A binder at this site on a PAS domain-containing protein from Azospirillum had to meet mixed chemistry. Nonpolar side chains lay beside charged groups and exposed backbone, so covering the former risked stripping water from the latter without supplying new partners. The starting design was a helical minibinder of 69 residues.

Target sequence: MVTATIHRQPVSVATDAQSTVCEMWRGSKAELPPSFAGDLAAAGLLRHCSFLSAERDGPLVFRRIADATVRALGTEWARQQLGKPNEDDPHSEYALQISDQYAEAIEGGEPVHNLVVLHGLPSPIVYSHMLIGWTSPEGQKALLSCVSCPSI

Starting design: RRFSRRFSNLRELARAAFSLFARFVLRRAGDDDDDLERARDKIQIASFFLHFYSEKFLQYVIEVLRRLA

Computed backbone of the complex, before any changes:
């Protein structure tokens, strides 16, 4: 059974990619401009990012999964998870732990930086994520996760 | 009443626009893997905005179509 140990980290120890994403978010004044994802792509950062969004009162649903996450969990997993709530992940305990972190980033209005240690996989995986959240005026939610996984 | 119909029509238009946008972007993509990857990225970004903030979705779609023109 896959589980995680989540260690909160200072934003100051994030990777250069994660720090750049935070700076872009701060420069957007908590509003998500239409150009944001294109600017990530131009900076070579889009491949590191997962996007989730929710309609009002709905669950956060994967719209894009970071390249390292696809490599770690597999293309078949990624294909099945796109368009589904994060909570529908067969790894239900891990998914709940991560959903709590997503909620913190959205509700708290500040970046959340974690080191995540995955247990129960054939090979141990250690990754970090920088989480950034938005809420629309109508209560819709968005989450960006910038992932760093050195072990591939 | 009129307000409700306007919001219902906007959602229908946005979803129809997304379907047409996805087909257009994939049709214009070249055969190589980089072109297909960029096309999928655009579709994923459009889906992200569609389900978050419909005005941002339309702005994003217009920006992409303008750049492809």
């Amino acid at each position: 059974m896959v589980t995680a140990t989540i260690h909160r980290q200072p934003v100051s120890v994030a990777t250069d990619a994660q720090s750049t994403v935070c700076e872009m978010w701060r420069g957007s004044k908590a509003e998500l401009p239409p150009s944001f994802a294109g600017d990530l792509a131009a900076a070579g950062l889009l491949r590191h990012c997962s996007f989730l969004s929710a309609e009002r009162d709905g669950p956060l649903v994967f719209r894009r999964i970071a390249d390292a996450t696809v490599r770690a969990l597999g293309t078949e997993w990624a294909r099945q998870q796109l368009g589904k709530p994060n909570e529908d992940d067969p790894h239900s305990e891990y998914a709940l732990q991560i959903s709590d972190q997503y909620a913190e980033a959205i509700e708290g209005g500040e970046p959340v930086h974690n080191l995540v240690v995955l247990h129960g996989l054939p090979s141990p995986i250690v990754y970090s994520h920088m989480l950034i959240g938005w809420t629309s005026p109508e209560g819709q939610k968005a989450l960006l996760s910038c992932v760093s996984c050195p072990s591939i | 009443r009129r307000f409700s119909r306007r919001f219902s029509n906007l959602r229908e238009l946005a979803r129809a626009a997304f379907s047409l946008f996805a087909r257009f972007v994939l049709r214009r993509a070249g055969d190589d893997d980089d072109d297909l990857e960029r096309a999928r990225d655009k579709i994923q970004i459009a889906s992200f905005f569609l389900h978050f903030y419909s005005e941002k979705f339309l702005q994003y779609v217009i920006e992409v179509l303008r750049r492809l023109a």

Every structure and outcome here was a computational prediction, and none was a laboratory measurement.

At the start, the binder's second helix laid Phe48, Phe49 and Phe52 around target Leu32, while its Asp41 and Gln44 engaged target Arg64. Arg11 and Arg15 of the first helix paired with target Glu55, and Gln59 of the third rested on target Pro34. All mutations were in the binder, and each mutant was built from and compared with the best design so far, termed the working design.

## Mutant 1

The predicted effect of Phe52 to Trp on binding was negative. Phe52 had nestled among target Leu32, Trp134, Thr135, Ser136, Gln140, Lys141 and Ala142, whereas the mutant could not be placed reliably. The larger indole may have been too bulky for this pocket, and Phe52 was kept.

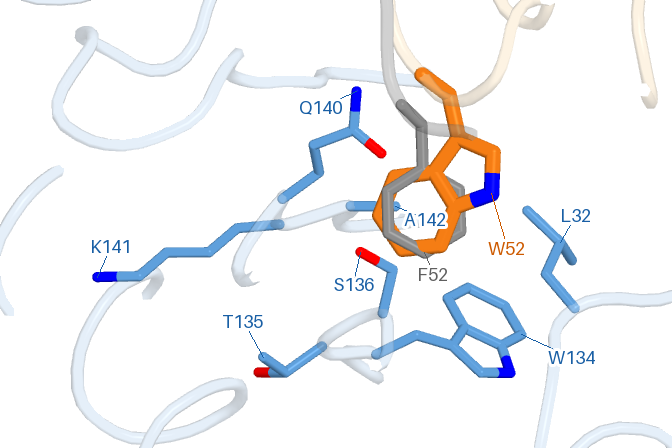
Phe52 to Trp, with the old side chain in gray, the new one in orange and target residues, including Leu32, Trp134 and Ala142, in blue. Dashes in these pictures mark polar contacts in a single prediction; the text counts only contacts that most of the models share.

## Mutant 2

Introducing Asp41 to Glu, Phe48 to Tyr and Tyr60 to Phe loosened the modelled grip on the target. Asp41 had formed a salt bridge with target Arg64, Phe48 had lain against target residues including Phe51, Leu52 and Arg63, and Tyr60 had only grazed target Pro34. The mutant gave no dependable complex and was dropped. A longer acid or a buried hydroxyl could have been responsible, but neither was tested alone.

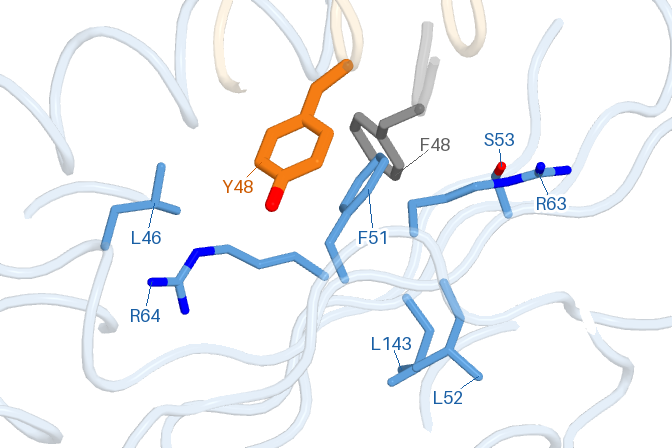
Phe48 to Tyr, with target Phe51, Leu52, Ser53 and Arg63.

## Mutant 3

With Glu55 to Arg, the binder's predicted hold was neither tighter nor looser. Neither side chain at this third-helix position made lasting contact with the target, which probably explained why charge reversal was tolerated. The working design was unchanged.

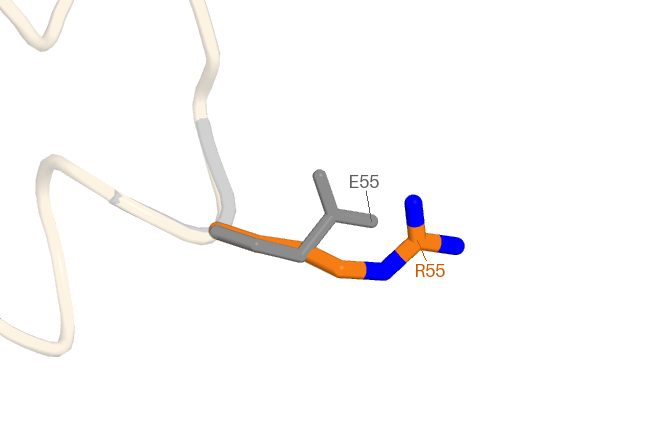
Binder Glu55 to Arg, with no target residue near enough to draw.

## Mutant 4

Arg11 to Thr together with Ile45 to Trp weakened the predicted affinity. Arg11 had paired with target Glu55, and Ile45 had sat against target Ala37. Threonine cannot form that salt bridge, and tryptophan may have crowded the interface, but the mutant's placement was uncertain and the causes could not be separated. Neither mutation was retained.

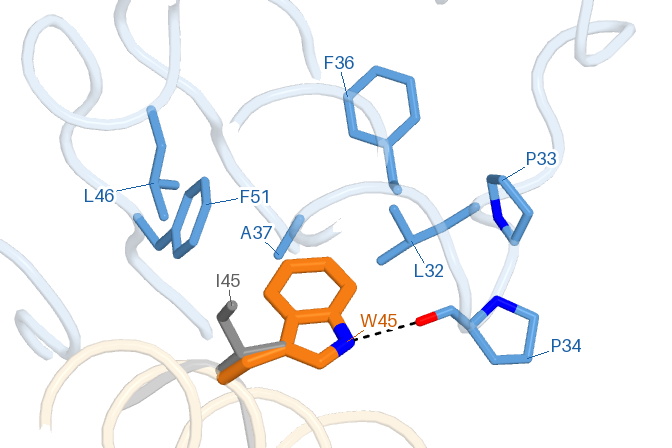
Ile45 to Trp, with target Pro34, Ala37, Leu46 and Phe51.

## Mutant 5

Phe52 to Leu had a negative effect on computed binding. The ring's contacts with target Leu32, Trp134 and their neighbours gave way to a poorly defined complex, and Phe52 again stayed. Taken with the tryptophan result, this suggested that the pocket required a particular size and shape as well as hydrophobicity.

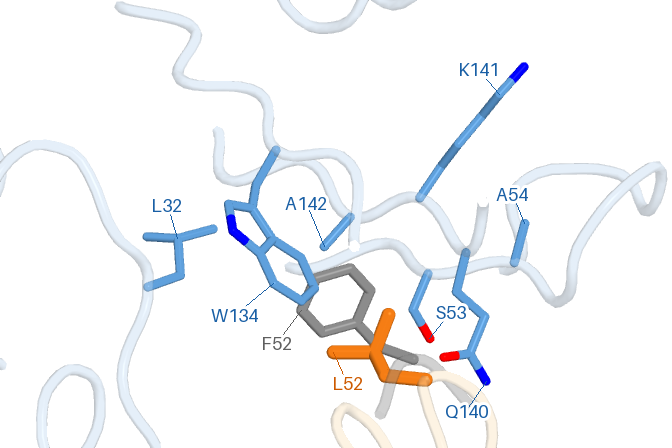
Phe52 to Leu, with target Leu32, Trp134, Lys141 and Ala142.

## Mutant 6

Grafting Phe48 to Arg onto the working design loosened its predicted grip. Phe48 had contacted target Leu32, Phe51, Leu52, Ser53, Arg63 and Ala142, with a backbone hydrogen bond to Ser53. No trustworthy arrangement emerged for the mutant, plausibly because a charge was costly to bury where the ring had been. It was discarded.

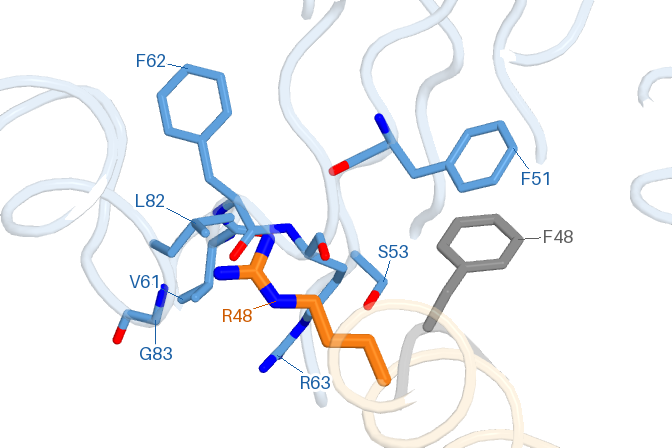
Phe48 to Arg, overlaid on the earlier design's pose, with target Phe51, Ser53 and Arg63.

## Mutant 7

With Ala22 to Ser, Leu36 to Ala and Glu63 to Leu, the modelled hold was far tighter. Positions 22 and 36 had no persistent target contact before or after. Glu63 had none either, but Leu63 reached from the third helix to target Ser35, and binder Ile45 gained a contact with target Phe51. Broader nonpolar packing was a plausible explanation, although no mutation was isolated. This mutant became the working design.

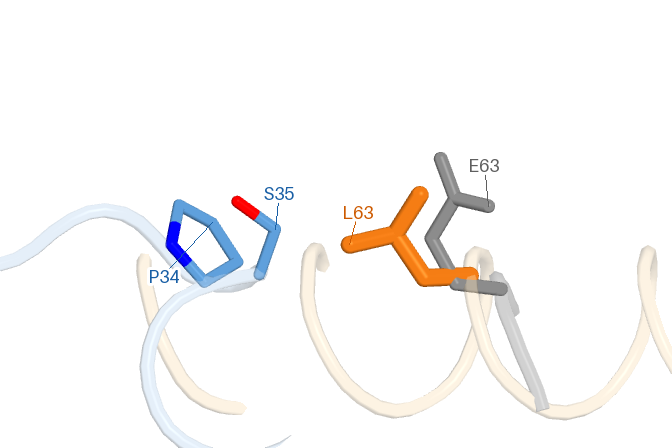
Glu63 to Leu, with target Pro34 and Ser35.

## Mutant 8

Asp41 to Asn with Gln44 to Phe greatly weakened the expected affinity. Asn41 still touched target Leu46, and Phe44 spread over target Ala37, Leu46, Phe51, Arg63 and Arg64, but the salt bridge and hydrogen bond to Arg64 were gone. The binder shifted: its His51 gained a hydrogen bond to target Arg63, while its Ile45 left target Phe51 and its Phe48 lost both target Leu52 and the backbone bond to target Ser53. The added packing apparently could not repay these losses, and the pair was rejected.

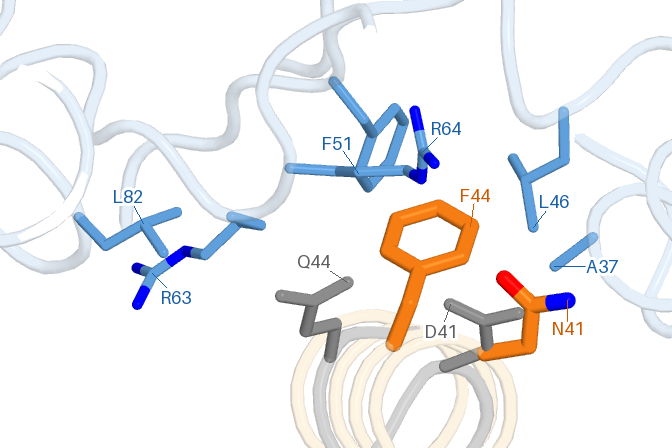
Gln44 to Phe and Asp41 to Asn, with target Leu46, Phe51, Arg63 and Arg64.

## Mutant 9

The effect of Lys56 to Leu on predicted binding was positive. In the third helix, Lys56 had donated a hydrogen bond to the backbone of target Leu32, whereas Leu56 merely brushed target Leu32 and Pro34. These contacts did not explain the gain, though leucine may have been cheaper to shield from water. The mutation was carried forward.

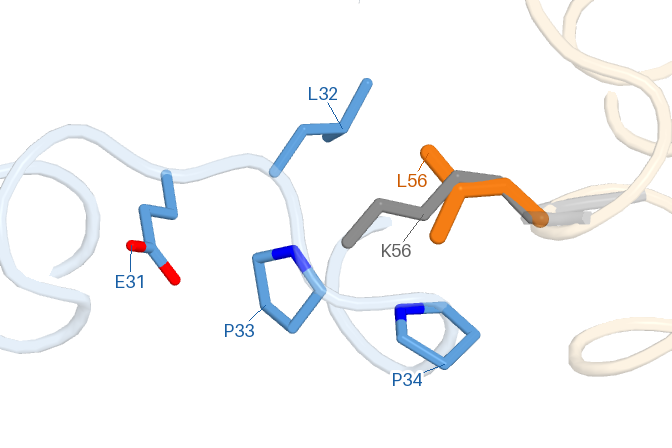
Lys56 to Leu, with target Glu31, Leu32, Pro33 and Pro34.

## Mutant 10

Introducing Phe52 to Tyr left the computed grip unchanged. Tyrosine kept most of the pocket contacts and added a hydrogen bond to the backbone of target Ser136, but no longer met target Trp134, and binder His51 ceased to pack against target Glu55. Gains and losses may have cancelled. A six-membered aromatic ring seemed to be what the pocket accepted, and Phe52 remained.

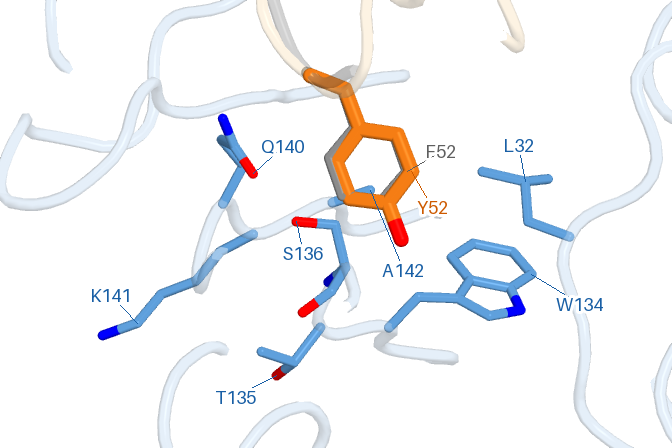
Phe52 to Tyr, with target Leu32, Trp134 and Ser136.

## Mutant 11

Arg5 to Ser made the predicted hold neither tighter nor looser. Lying early in the first helix, neither residue engaged the target consistently, so the charge appeared dispensable. The mutation was not adopted.

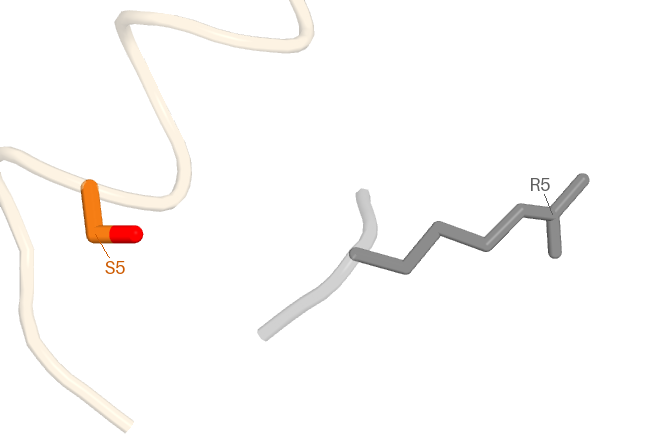
Arg5 to Ser, with the old binder overlaid on the new pose and no target residue in range.

## Mutant 12

Arg5 to Ser, Asn9 to Thr and Ile62 to Val together left the modelled affinity as it was. These first- and third-helix positions lacked stable target contacts in both designs. Binder His51 lost its packing against target Glu55 at no evident net cost, and the working design stood.

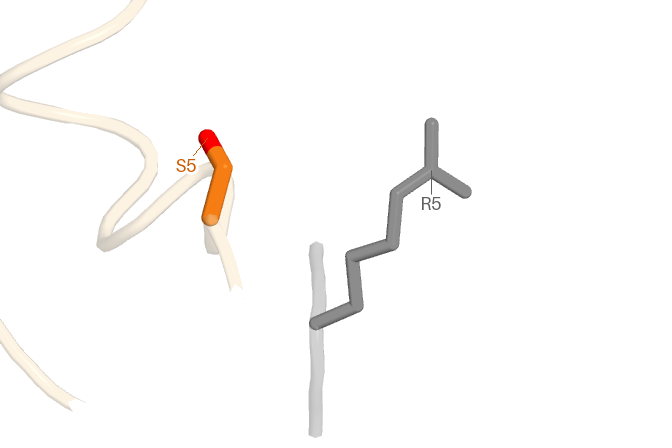
Arg5 to Ser in the triple mutant, with the old binder overlaid on the new pose and no target residue nearby.

## Mutant 13

The combined effect of Ser19 to Arg, Val25 to Leu and Asp35 to Ala on predicted binding was neutral. Old and new residues alike, in the first and second helices, formed no sustained contact with the target. That probably explained the indifference to added bulk and positive charge. The set was not kept.

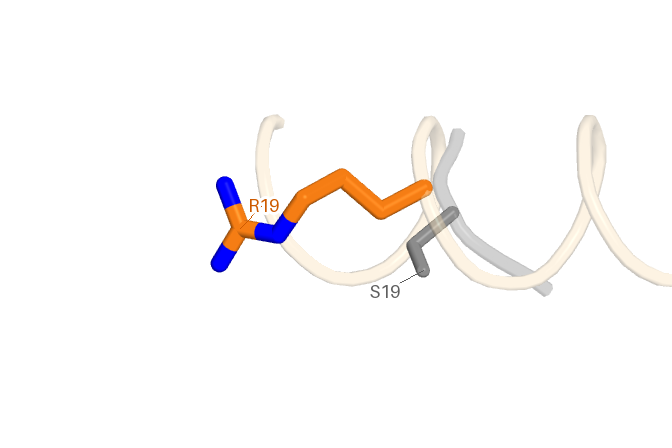
Ser19 to Arg, with no target residue close enough to show.

## Mutant 14

Grafting Asp35 to Ala and Tyr53 to Ser onto the working design improved its predicted grip. Binder Tyr53, in the loop after the second helix, had leaned on target Ser136, Pro137 and Glu138. The serine made no regular contact, nor did either residue at position 35, so the contacts offered no explanation. Asp35 to Ala had appeared in the neutral mutant 13, but neither mutation was examined alone. Both entered the working design.

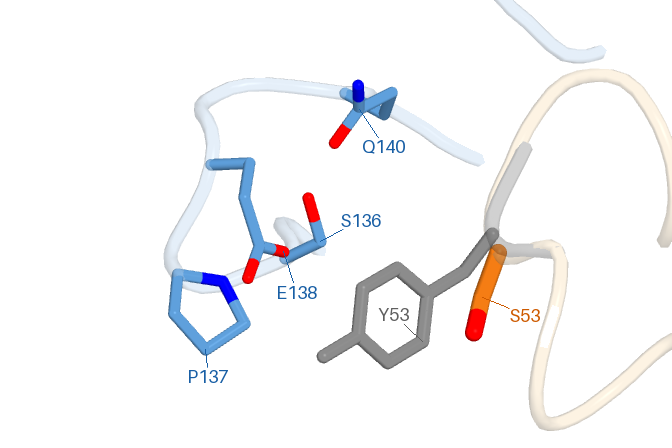
Tyr53 to Ser, with target Ser136, Pro137, Glu138 and Gln140.

## Mutant 15

With Phe49 to Asp, Phe52 to Lys and Leu63 to Arg, the computed hold was far looser. Phe49 had covered target Leu32 and Pro34, Phe52 had filled its pocket, and Leu63 had rested on target Pro34 and Ser35. The mutant had no credible binding mode and was discarded. Placing charges across this nonpolar face was the likely cause, with each mutation's share unknown.

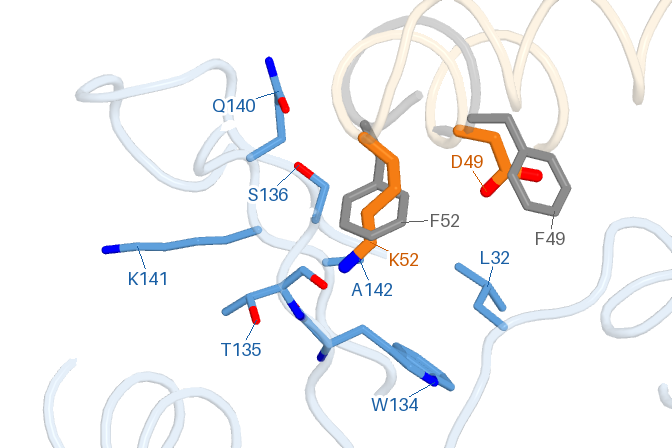
Phe52 to Lys and Phe49 to Asp, overlaid on the earlier design's pose, with target Leu32, Trp134 and Ala142.

## Mutant 16

Phe49 to Trp, His51 to Arg and Gln59 to Ile sharply weakened the predicted affinity. Phe49 and Gln59 had both touched target Pro34, while His51 had hydrogen-bonded to target Glu55 and lain against target Arg63. Crowding by tryptophan or repulsion between arginines was conceivable, but the complex was too uncertain to tell. None of these mutations was kept.

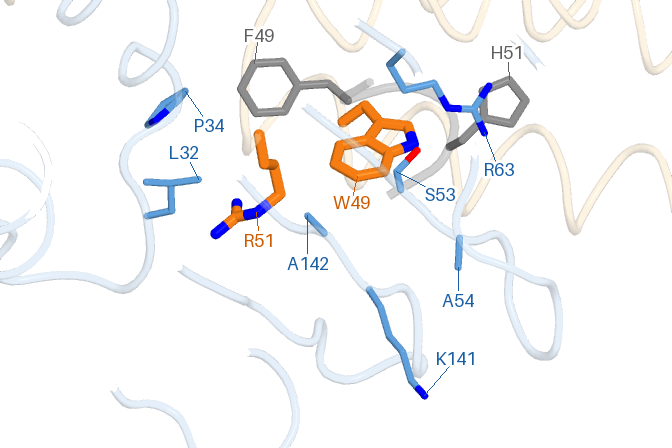
Phe49 to Trp and His51 to Arg, with target Leu32, Pro34 and Arg63.

## Mutant 17

Phe18 to Ser had a neutral effect on modelled binding. Neither residue at this first-helix position was in steady contact with the target, which probably made this ring more expendable than those at the interface. The working design was retained.

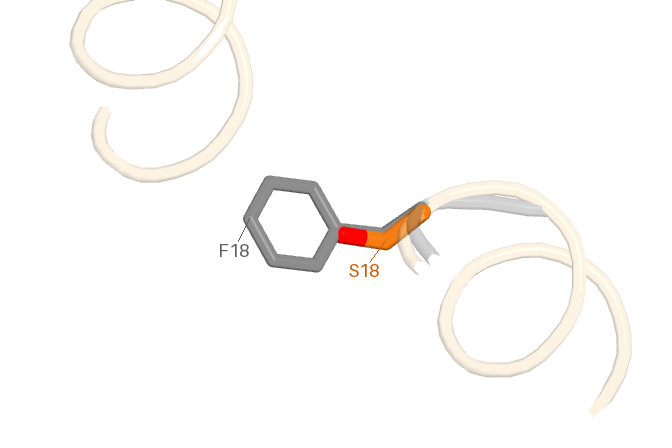
Phe18 to Ser, with no target residue within drawing distance.

## Final design and site preferences

The best design overall was mutant 14, predicted to bind far better than the start. It carried Ala22 to Ser, Asp35 to Ala, Leu36 to Ala, Tyr53 to Ser, Lys56 to Leu and Glu63 to Leu.

Final sequence: RRFSRRFSNLRELARAAFSLFSRFVLRRAGDDDDAAERARDKIQIASFFLHFSSELFLQYVILVLRRLA

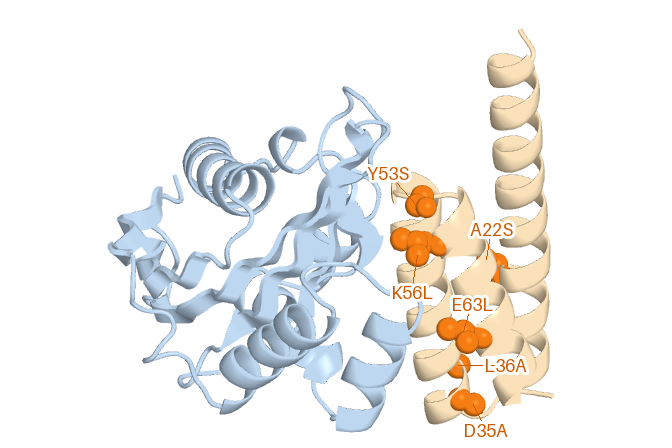
The final complex, with the target in pale blue, the binder in pale orange and side chains that differ from the start as orange spheres.

The predictions favored an aromatic core of binder Phe48, Phe49 and Phe52 around target Leu32, flanked by Ile45 against target Ala37 and Phe51. Binder position 52 accepted phenylalanine or tyrosine, whereas tryptophan and leucine fared worse. Near target Pro34, the preferred designs presented the uncharged binder residues Leu56, Gln59 and Leu63, and a small serine sufficed at position 53.

The favored designs also kept polar partners for the target's charges: binder Arg11, Arg15 and His51 for target Glu55, and binder Asp41 and Gln44 for target Arg64, although these were altered only in combinations. Mutants changed solely outside the interface made little difference. The predictions argued against putting charges into the aromatic core, enlarging its rings to tryptophan, or trading the polar partners of target Arg64 for more nonpolar contact.